# Side-chain substitutions in a minibinder against UPF0102 protein CVT95_12795

The site considered on UPF0102 protein CVT95_12795, from Bacteroidota, posed a problem of mixed chemistry. Its exposed helix interleaved charged, polar and hydrophobic side chains, so a binder had to cover nonpolar surface while giving partners to the polar groups it buried. A 90-residue minibinder met this helix with a four-stranded sheet. All structures and outcomes below were computed, and none was tested experimentally.

Target sequence: MIHKQIIGKKGEQLAVDYLISNNYKICHKNWRKGKDEIDIIALEDDFIIFVEVKTRTSDFFGQPESFVNQRKQENMIRAANAYVEEKDIDKEVRFDIISIILSNNKTSLKHIKDAFNALS

Starting binder: MKILSTYSEEEDGIAEVRVVGKAKSKRGNIIPFVVSAFLEILGEDEYEVLSFNFLANGKFLTEEEFNELLPAEEFKRLALKTFEEWRRSQ

Computed backbone of the complex, before any changes:
Amino acid sequence: MIHKQIIGKKGEQLAVDYLISNNYKICHKNWRKGKDEIDIIALEDDFIIFVEVKTRTSDFFGQPESFVNQRKQENMIRAANAYVEEKDIDKEVRFDIISIILSNNKTSLKHIKDAFNALS
Amino acid sequence: MKILSTYSEEEDGIAEVRVVGKAKSKRGNIIPFVVSAFLEILGEDEYEVLSFNFLANGKFLTEEEFNELLPAEEFKRLALKTFEEWRRSQ
């Protein structure tokens, strides 16, 4: 439990470091609406971007890096709609995944843009 | 060097600091950087660094790779000084 929490916090720090370094503006971290949560909400020019961060410490893969199950997608879409309405956002919505593998000597990060769609 | 922004937080015995800016590299050009630290809080004036992260030109670098462009030890000290100053102001 505690080890897993530390790994998750580390992964989120790395994702934010990456996004800032690539000229994204961070709007929120761990934004919650009811039971729904978005790991990172960021801006890039024409988009407001809702990011799921996946962090692993092993070479062993259970699911594809780009996989977000349907229930999680629905939760994220619901949270994104609430955020856009609450903040009166006038930008196109995008859902991204940042997949991170922590190894001894090097961080492996993959940014999967537009990983799934939010159809109205 | 120009510091564009800083960020610090502390929660549940874990802390982080991030310094974002631009600096003149050893090659003479101005490059954007991010340096961050992940910390364990041990007491009121005591912490342990769990890791540093280095990015230049949008890419993660090892400390050794970063040092080829910018003086890594100076940037690590900058990150820690930033955190210490923030923590004192809390």

Each candidate was built on and compared with the template, the best design up to that point. Substitutions always refer to the binder.

## 1. Candidate E11K+R18K+L55E

In the starting binder, E11 formed a salt bridge with target K9, R18 paired with target D17 beside V16 and I20, and L55 lay against target D17 and S21. Relative to the template, the substitutions made the predicted interaction much weaker. No reliable pose emerged. Like charges facing target K9 and D17 may have been responsible.

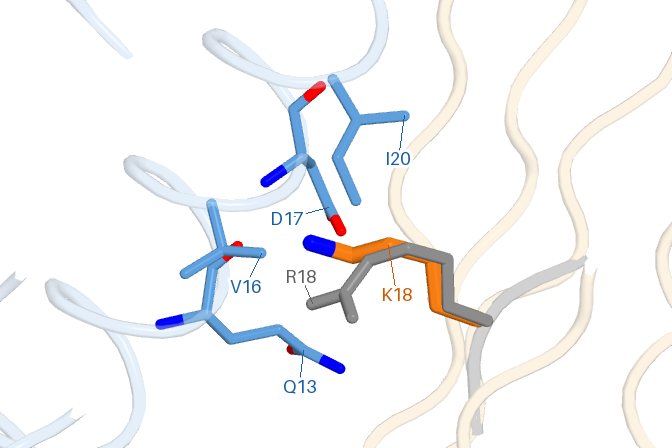
R18K overlaid on the template pose near target Q13, V16, D17 and I20, with the old side chain gray, the new one orange and target residues blue. Each close-up shows one of several predicted models, with close polar atoms joined by dashes; a bond that most other predictions lack is treated as absent in the text.

## 2. Candidate N53D+G58D+K59E

N53 hydrogen-bonded to target K10 and Q13 and touched L14. The G58 backbone bonded to target S21 and N22, while K59 grazed S21. The variant was predicted to be strongly affinity-lowering. Its placement was uncertain; added negative charge near target D17, or loss of the loop glycine, could have contributed.

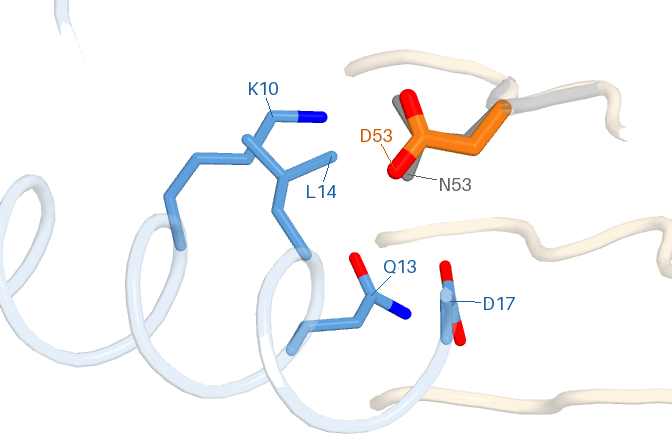
N53D overlaid on the template pose near target K10, Q13, L14 and D17.

## 3. Candidate Y7W+E16H+S51Q

Y7 brushed target K29, E16 bonded to target Q13 and K29, and S51 hydrogen-bonded to target K10. In short, the model favored better binding, and this candidate became the template.

H16 kept the Q13 bond without the salt bridge, Q51 lightly touched target K10 and T107, and W7 made no lasting contact. Binder E9 and R18 gained hydrogen bonds to target Q13, which lost its bond to the binder A37 backbone. Binder F38 exchanged target I6 and K9 for L14. This rearrangement may have helped, but no substitution could be credited alone.

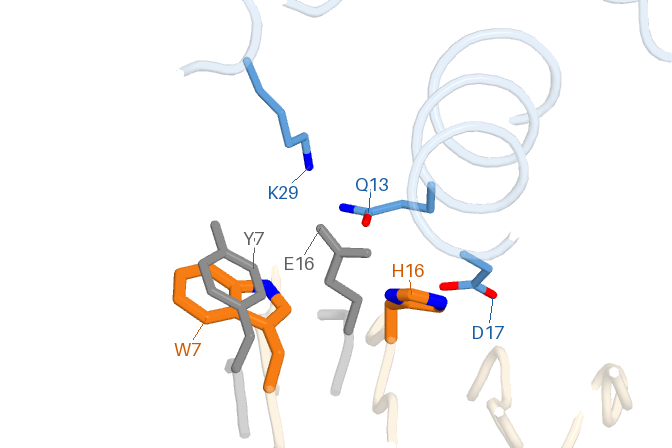
E16H and Y7W with target Q13, D17 and K29.

## 4. Candidate S8V+F38W+K59I

On strand 3, F38 rested against target K10, Q13 and L14; S8 and K59 had no persistent contacts. The variant gave a large predicted affinity loss and was discarded. W38 lay against target I6, K9 and K10, away from Q13 and L14, and binder T62 lost target K106. V8 and I59 remained out of contact. The ring's position may have mattered, though the cause was not isolated.

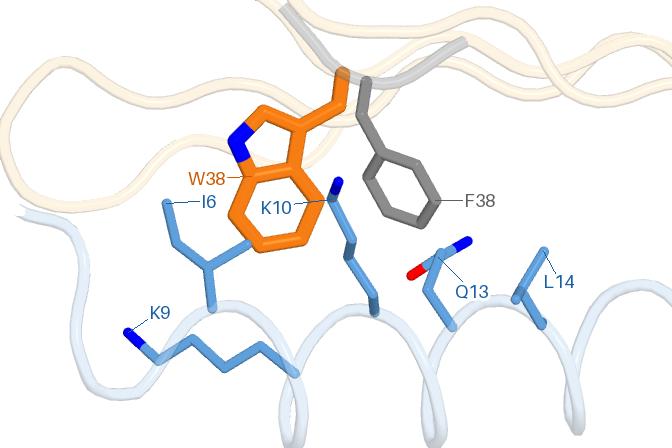
F38W with target I6, K9, K10, Q13 and L14.

## 5. Candidate F38L+L50Q+L55E

F38 covered target K10, Q13 and L14, L50 skimmed K10, and L55 met target D17, Y18 and S21. This binder was predicted to bind far more weakly than the template. No dependable pose was found. Leucine offered less surface than the ring, and E55 again risked repulsion from target D17.

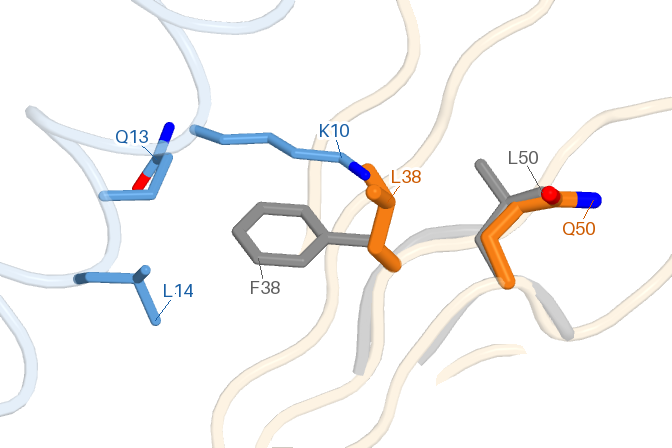
F38L and L50Q overlaid on the template pose near target K10, Q13 and L14.

## 6. Candidate E9V+D12E+V20I

E9 bonded to target Q13 and K29, D12 paired with target K9, and V20 touched target I20. These substitutions were expected to give the target a much looser partner. V9 made no stable contact, E12 only grazed target M1 and K9, and binder T62 lost target K106. Binder I20 preserved its hydrophobic contact, so the lost polar pairings seemed the likelier cause.

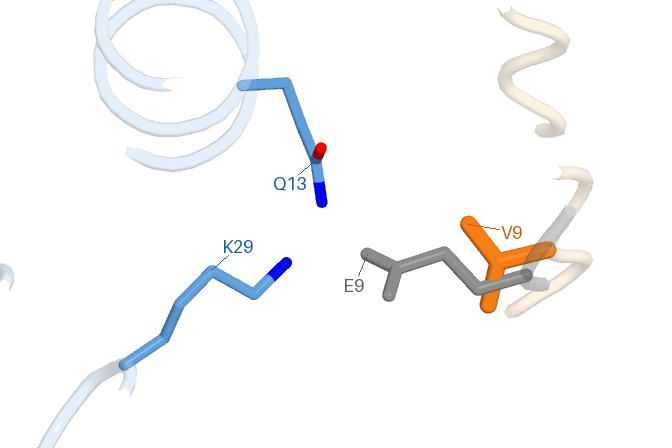
E9V with target Q13 and K29.

## 7. Candidate H16Y+F38W

H16 lay against and hydrogen-bonded to target Q13, while F38 contacted target K10, Q13 and L14. Together, the substitutions strengthened the predicted interaction, and the candidate became the template.

Y16 stayed against target Q13 and hydrogen-bonded to D17. W38 covered target K10 and L14 and bonded to Q13. Binder Q51 gained a bond to the target S103 backbone, while binder R18 lost its bonds to Q13 and D17. Both new rings combine a broad face with a hydrogen-bond donor, which plausibly suited this mixed surface. F38W had sat differently in candidate 4, suggesting that its value depended on the accompanying residues.

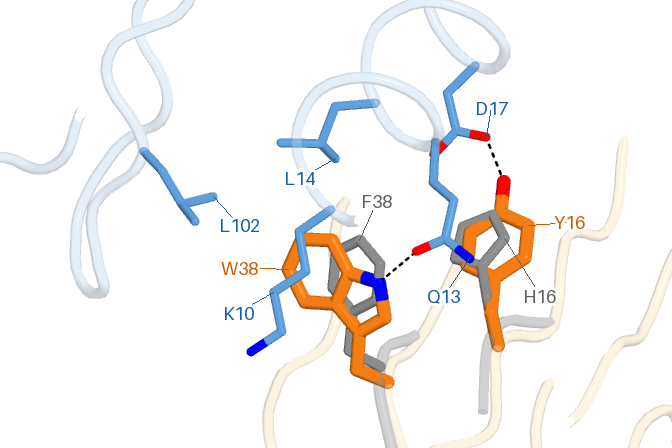
F38W and H16Y with target K10, Q13, L14, D17 and L102.

## 8. Candidate E11Q+G58K+E65K

E11 and E65 formed salt bridges with target K9 and K106, respectively, and the G58 backbone bonded to target S21 and N22. The variant was modelled as sharply affinity-lowering. Its pose was unresolved. Removing both acids probably hurt, and lysine may have disfavored a loop shape accessible to glycine.

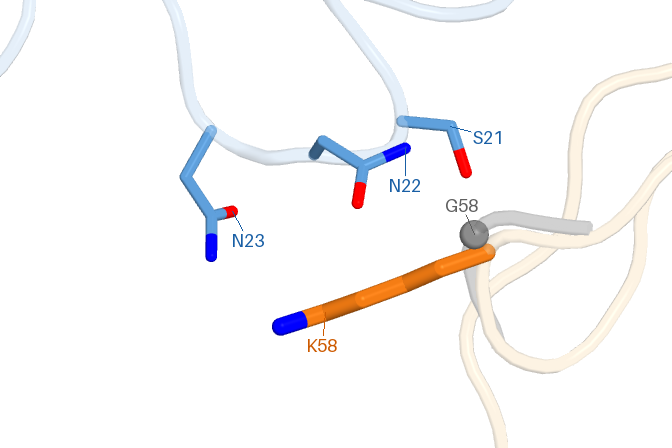
G58K overlaid with its neighbors, target S21, N22 and N23.

## 9. Candidate E9H+Y16N+N53I

E9 engaged target Q13 and K29, Y16 spanned target Q13 and D17, and N53 touched target L14. The prediction was for much worse binding. With no trustworthy pose, the cause remained open, although the candidate gave up both an acid facing K29 and the reach of tyrosine.

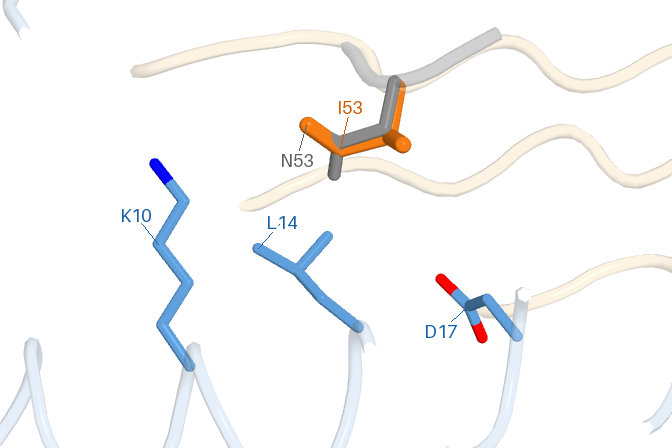
N53I with target K10, L14 and D17.

## 10. Candidate R18Y+L55H+G58T

R18 lay along target D17 and I20, L55 met target D17, Y18 and S21, and G58 bonded to target S21 and N22. A steep affinity loss was computed. The binder could not be placed reliably. New rings might have crowded the helix, or branched threonine strained the loop.

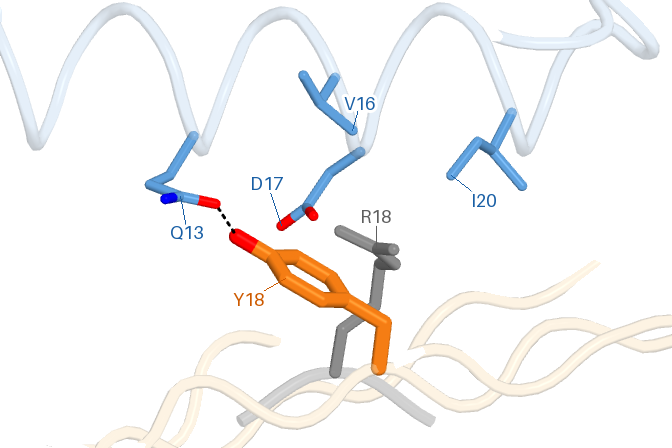
R18Y overlaid on the template pose near target Q13, V16, D17 and I20.

## 11. Candidate E11Y+R18N

E11 paired with target K9, and R18 stretched across target D17 and I20. This binder was expected to bind much less strongly than the template. Y11 had no lasting contact, although binder E9 took over the K9 salt bridge. N18 hydrogen-bonded to target D17 but no longer reached I20. Binder Q51, T62 and E65 also lost their contacts with target S103 and K106, suggesting that the disturbance spread across the interface.

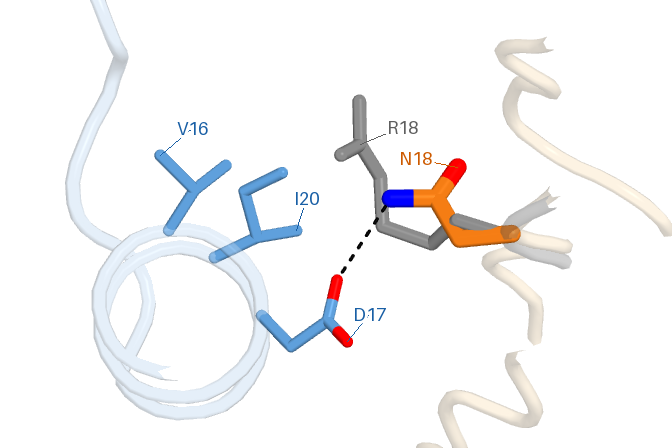
R18N with target V16, D17 and I20.

## 12. Candidate L55F+K59Y

L55 contacted target D17, Y18 and S21, and K59 brushed S21. The model made this an essentially unchanged partner for the target, so the template was retained. F55 additionally reached target L14, while Y59 stayed marginal. Binder F60 lost target Y18, binder E9 lost K29, and binder Q51 switched from target S103 to T107. Gains and losses apparently offset each other.

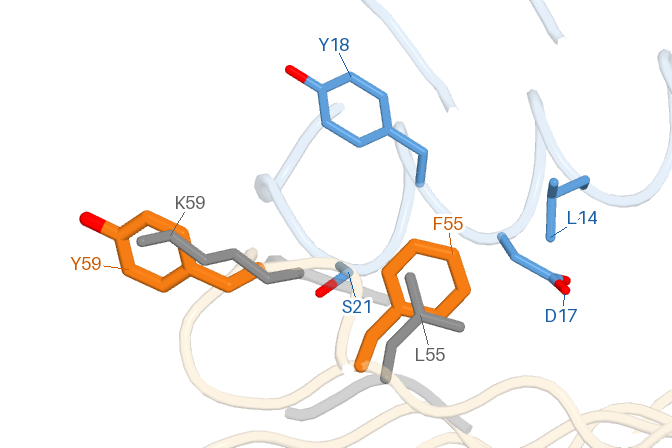
L55F and K59Y with target L14, D17, Y18 and S21.

## 13. Candidate E9K+Y16E

E9 bonded to target Q13 and K29, and Y16 engaged target Q13 and D17. The substitutions left the predicted interaction far weaker. The binder shifted: its K9 found no partner, and E16 paired with target K10. Binder R18 regained its D17 salt bridge, but contacts with target I20 and the pairing of binder E11 with target K9 disappeared. The altered charges may have pulled the sheet out of alignment.

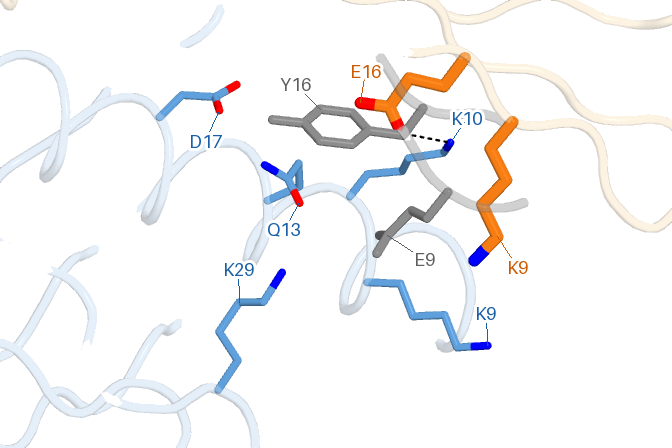
Y16E and E9K with target K9, K10, Q13, D17 and K29.

## 14. Candidate L50I+Q51S+P71D

Q51 hydrogen-bonded to the target S103 backbone; L50 and P71 lacked stable contacts. The variant was computed to be markedly affinity-lowering. S51 bonded to target K10 instead, and I50 and D71 stayed out of contact. Binder R18 paired with target D17, while binder W38 moved toward target K9, losing L14 and its Q13 hydrogen bond. The longer glutamine may have helped position the sheet, though effects on the binder's fold could not be excluded.

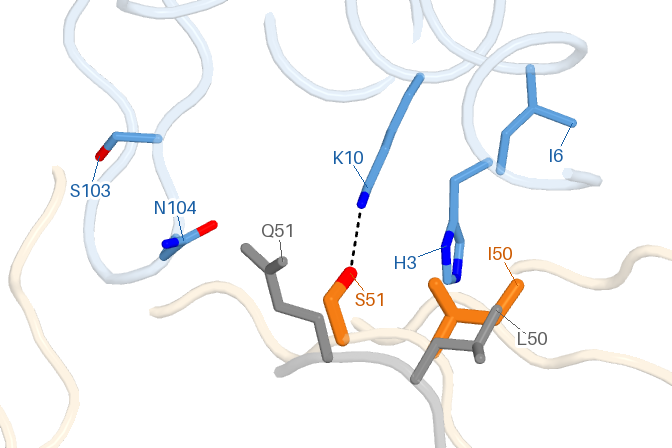
Q51S and L50I with target H3, I6, K10, S103 and N104.

## 15. Candidate V34I+L55F

V34 and L55 both lay against target D17 and S21, with L55 also meeting Y18. Much poorer binding was predicted. No credible pose resulted. Because L55F had been tolerated alongside K59Y, suspicion fell on V34I, or on crowding from enlarging both neighbors.

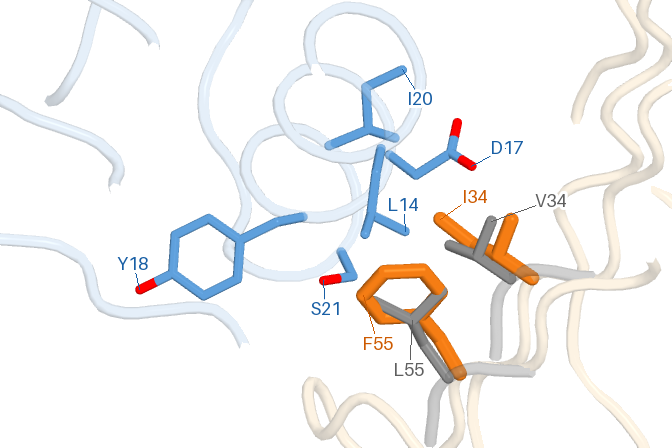
L55F and V34I with target L14, D17, Y18, I20 and S21.

## 16. Candidate Y16Q+S36D

Y16 and S36 both hydrogen-bonded to target D17, and Y16 also rested against Q13. The variant showed a large loss of predicted affinity. Its pose was undetermined. Aspartate replaced a hydroxyl donor with a like charge beside D17, a plausible penalty alongside loss of the ring.

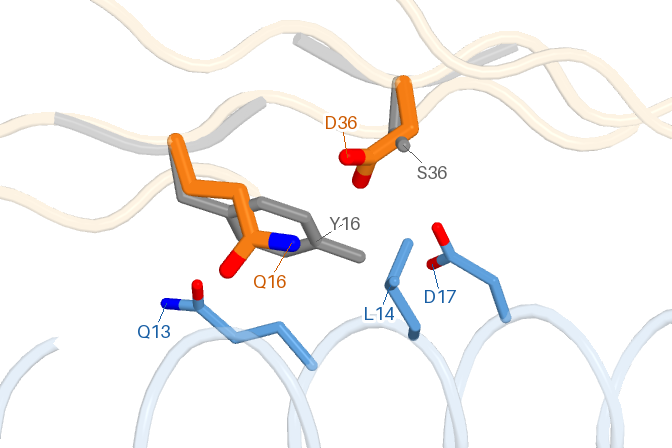
Y16Q and S36D overlaid on the template pose near target Q13, L14 and D17.

## Final design and preferences of the site

Candidate 7 was the best overall, differing from the start by Y7W+E16Y+F38W+S51Q. Its interface was modelled with confidence, and its predicted binding was far better than that of the starting binder.

Final binder: MKILSTWSEEEDGIAYVRVVGKAKSKRGNIIPFVVSAWLEILGEDEYEVLQFNFLANGKFLTEEEFNELLPAEEFKRLALKTFEEWRRSQ

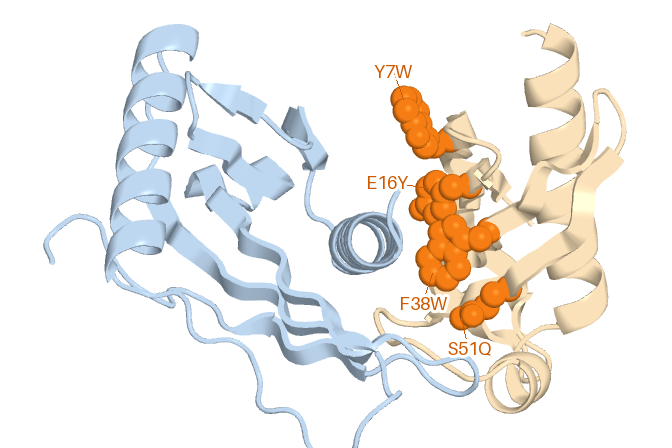
The final complex, with the target pale blue, the binder pale orange and side chains differing from the start as orange spheres.

At the center, the predictions favored hydrogen-bonding aromatics, binder Y16 and W38, over target K10, Q13, L14 and D17, with the small hydroxyl of binder S36 also serving D17. Hydrophobic binder V20, V34, L55 and F60, with the long R18 chain, covered the stretch from target L14 to S21; position 55 also accepted phenylalanine in one context.

At the edges, they favored acids at binder positions 9, 11 and 65, facing target K29, K9 and K106. Glutamine at 51 reached the target S103 backbone, and glycine at 58 presented its backbone to target S21 and N22.

The predictions disfavored candidates that placed acids near target D17, removed the edge acids, replaced binder R18 or G58, or enlarged positions 34 and 55 together. Because every candidate combined substitutions, these individual preferences remained inferences.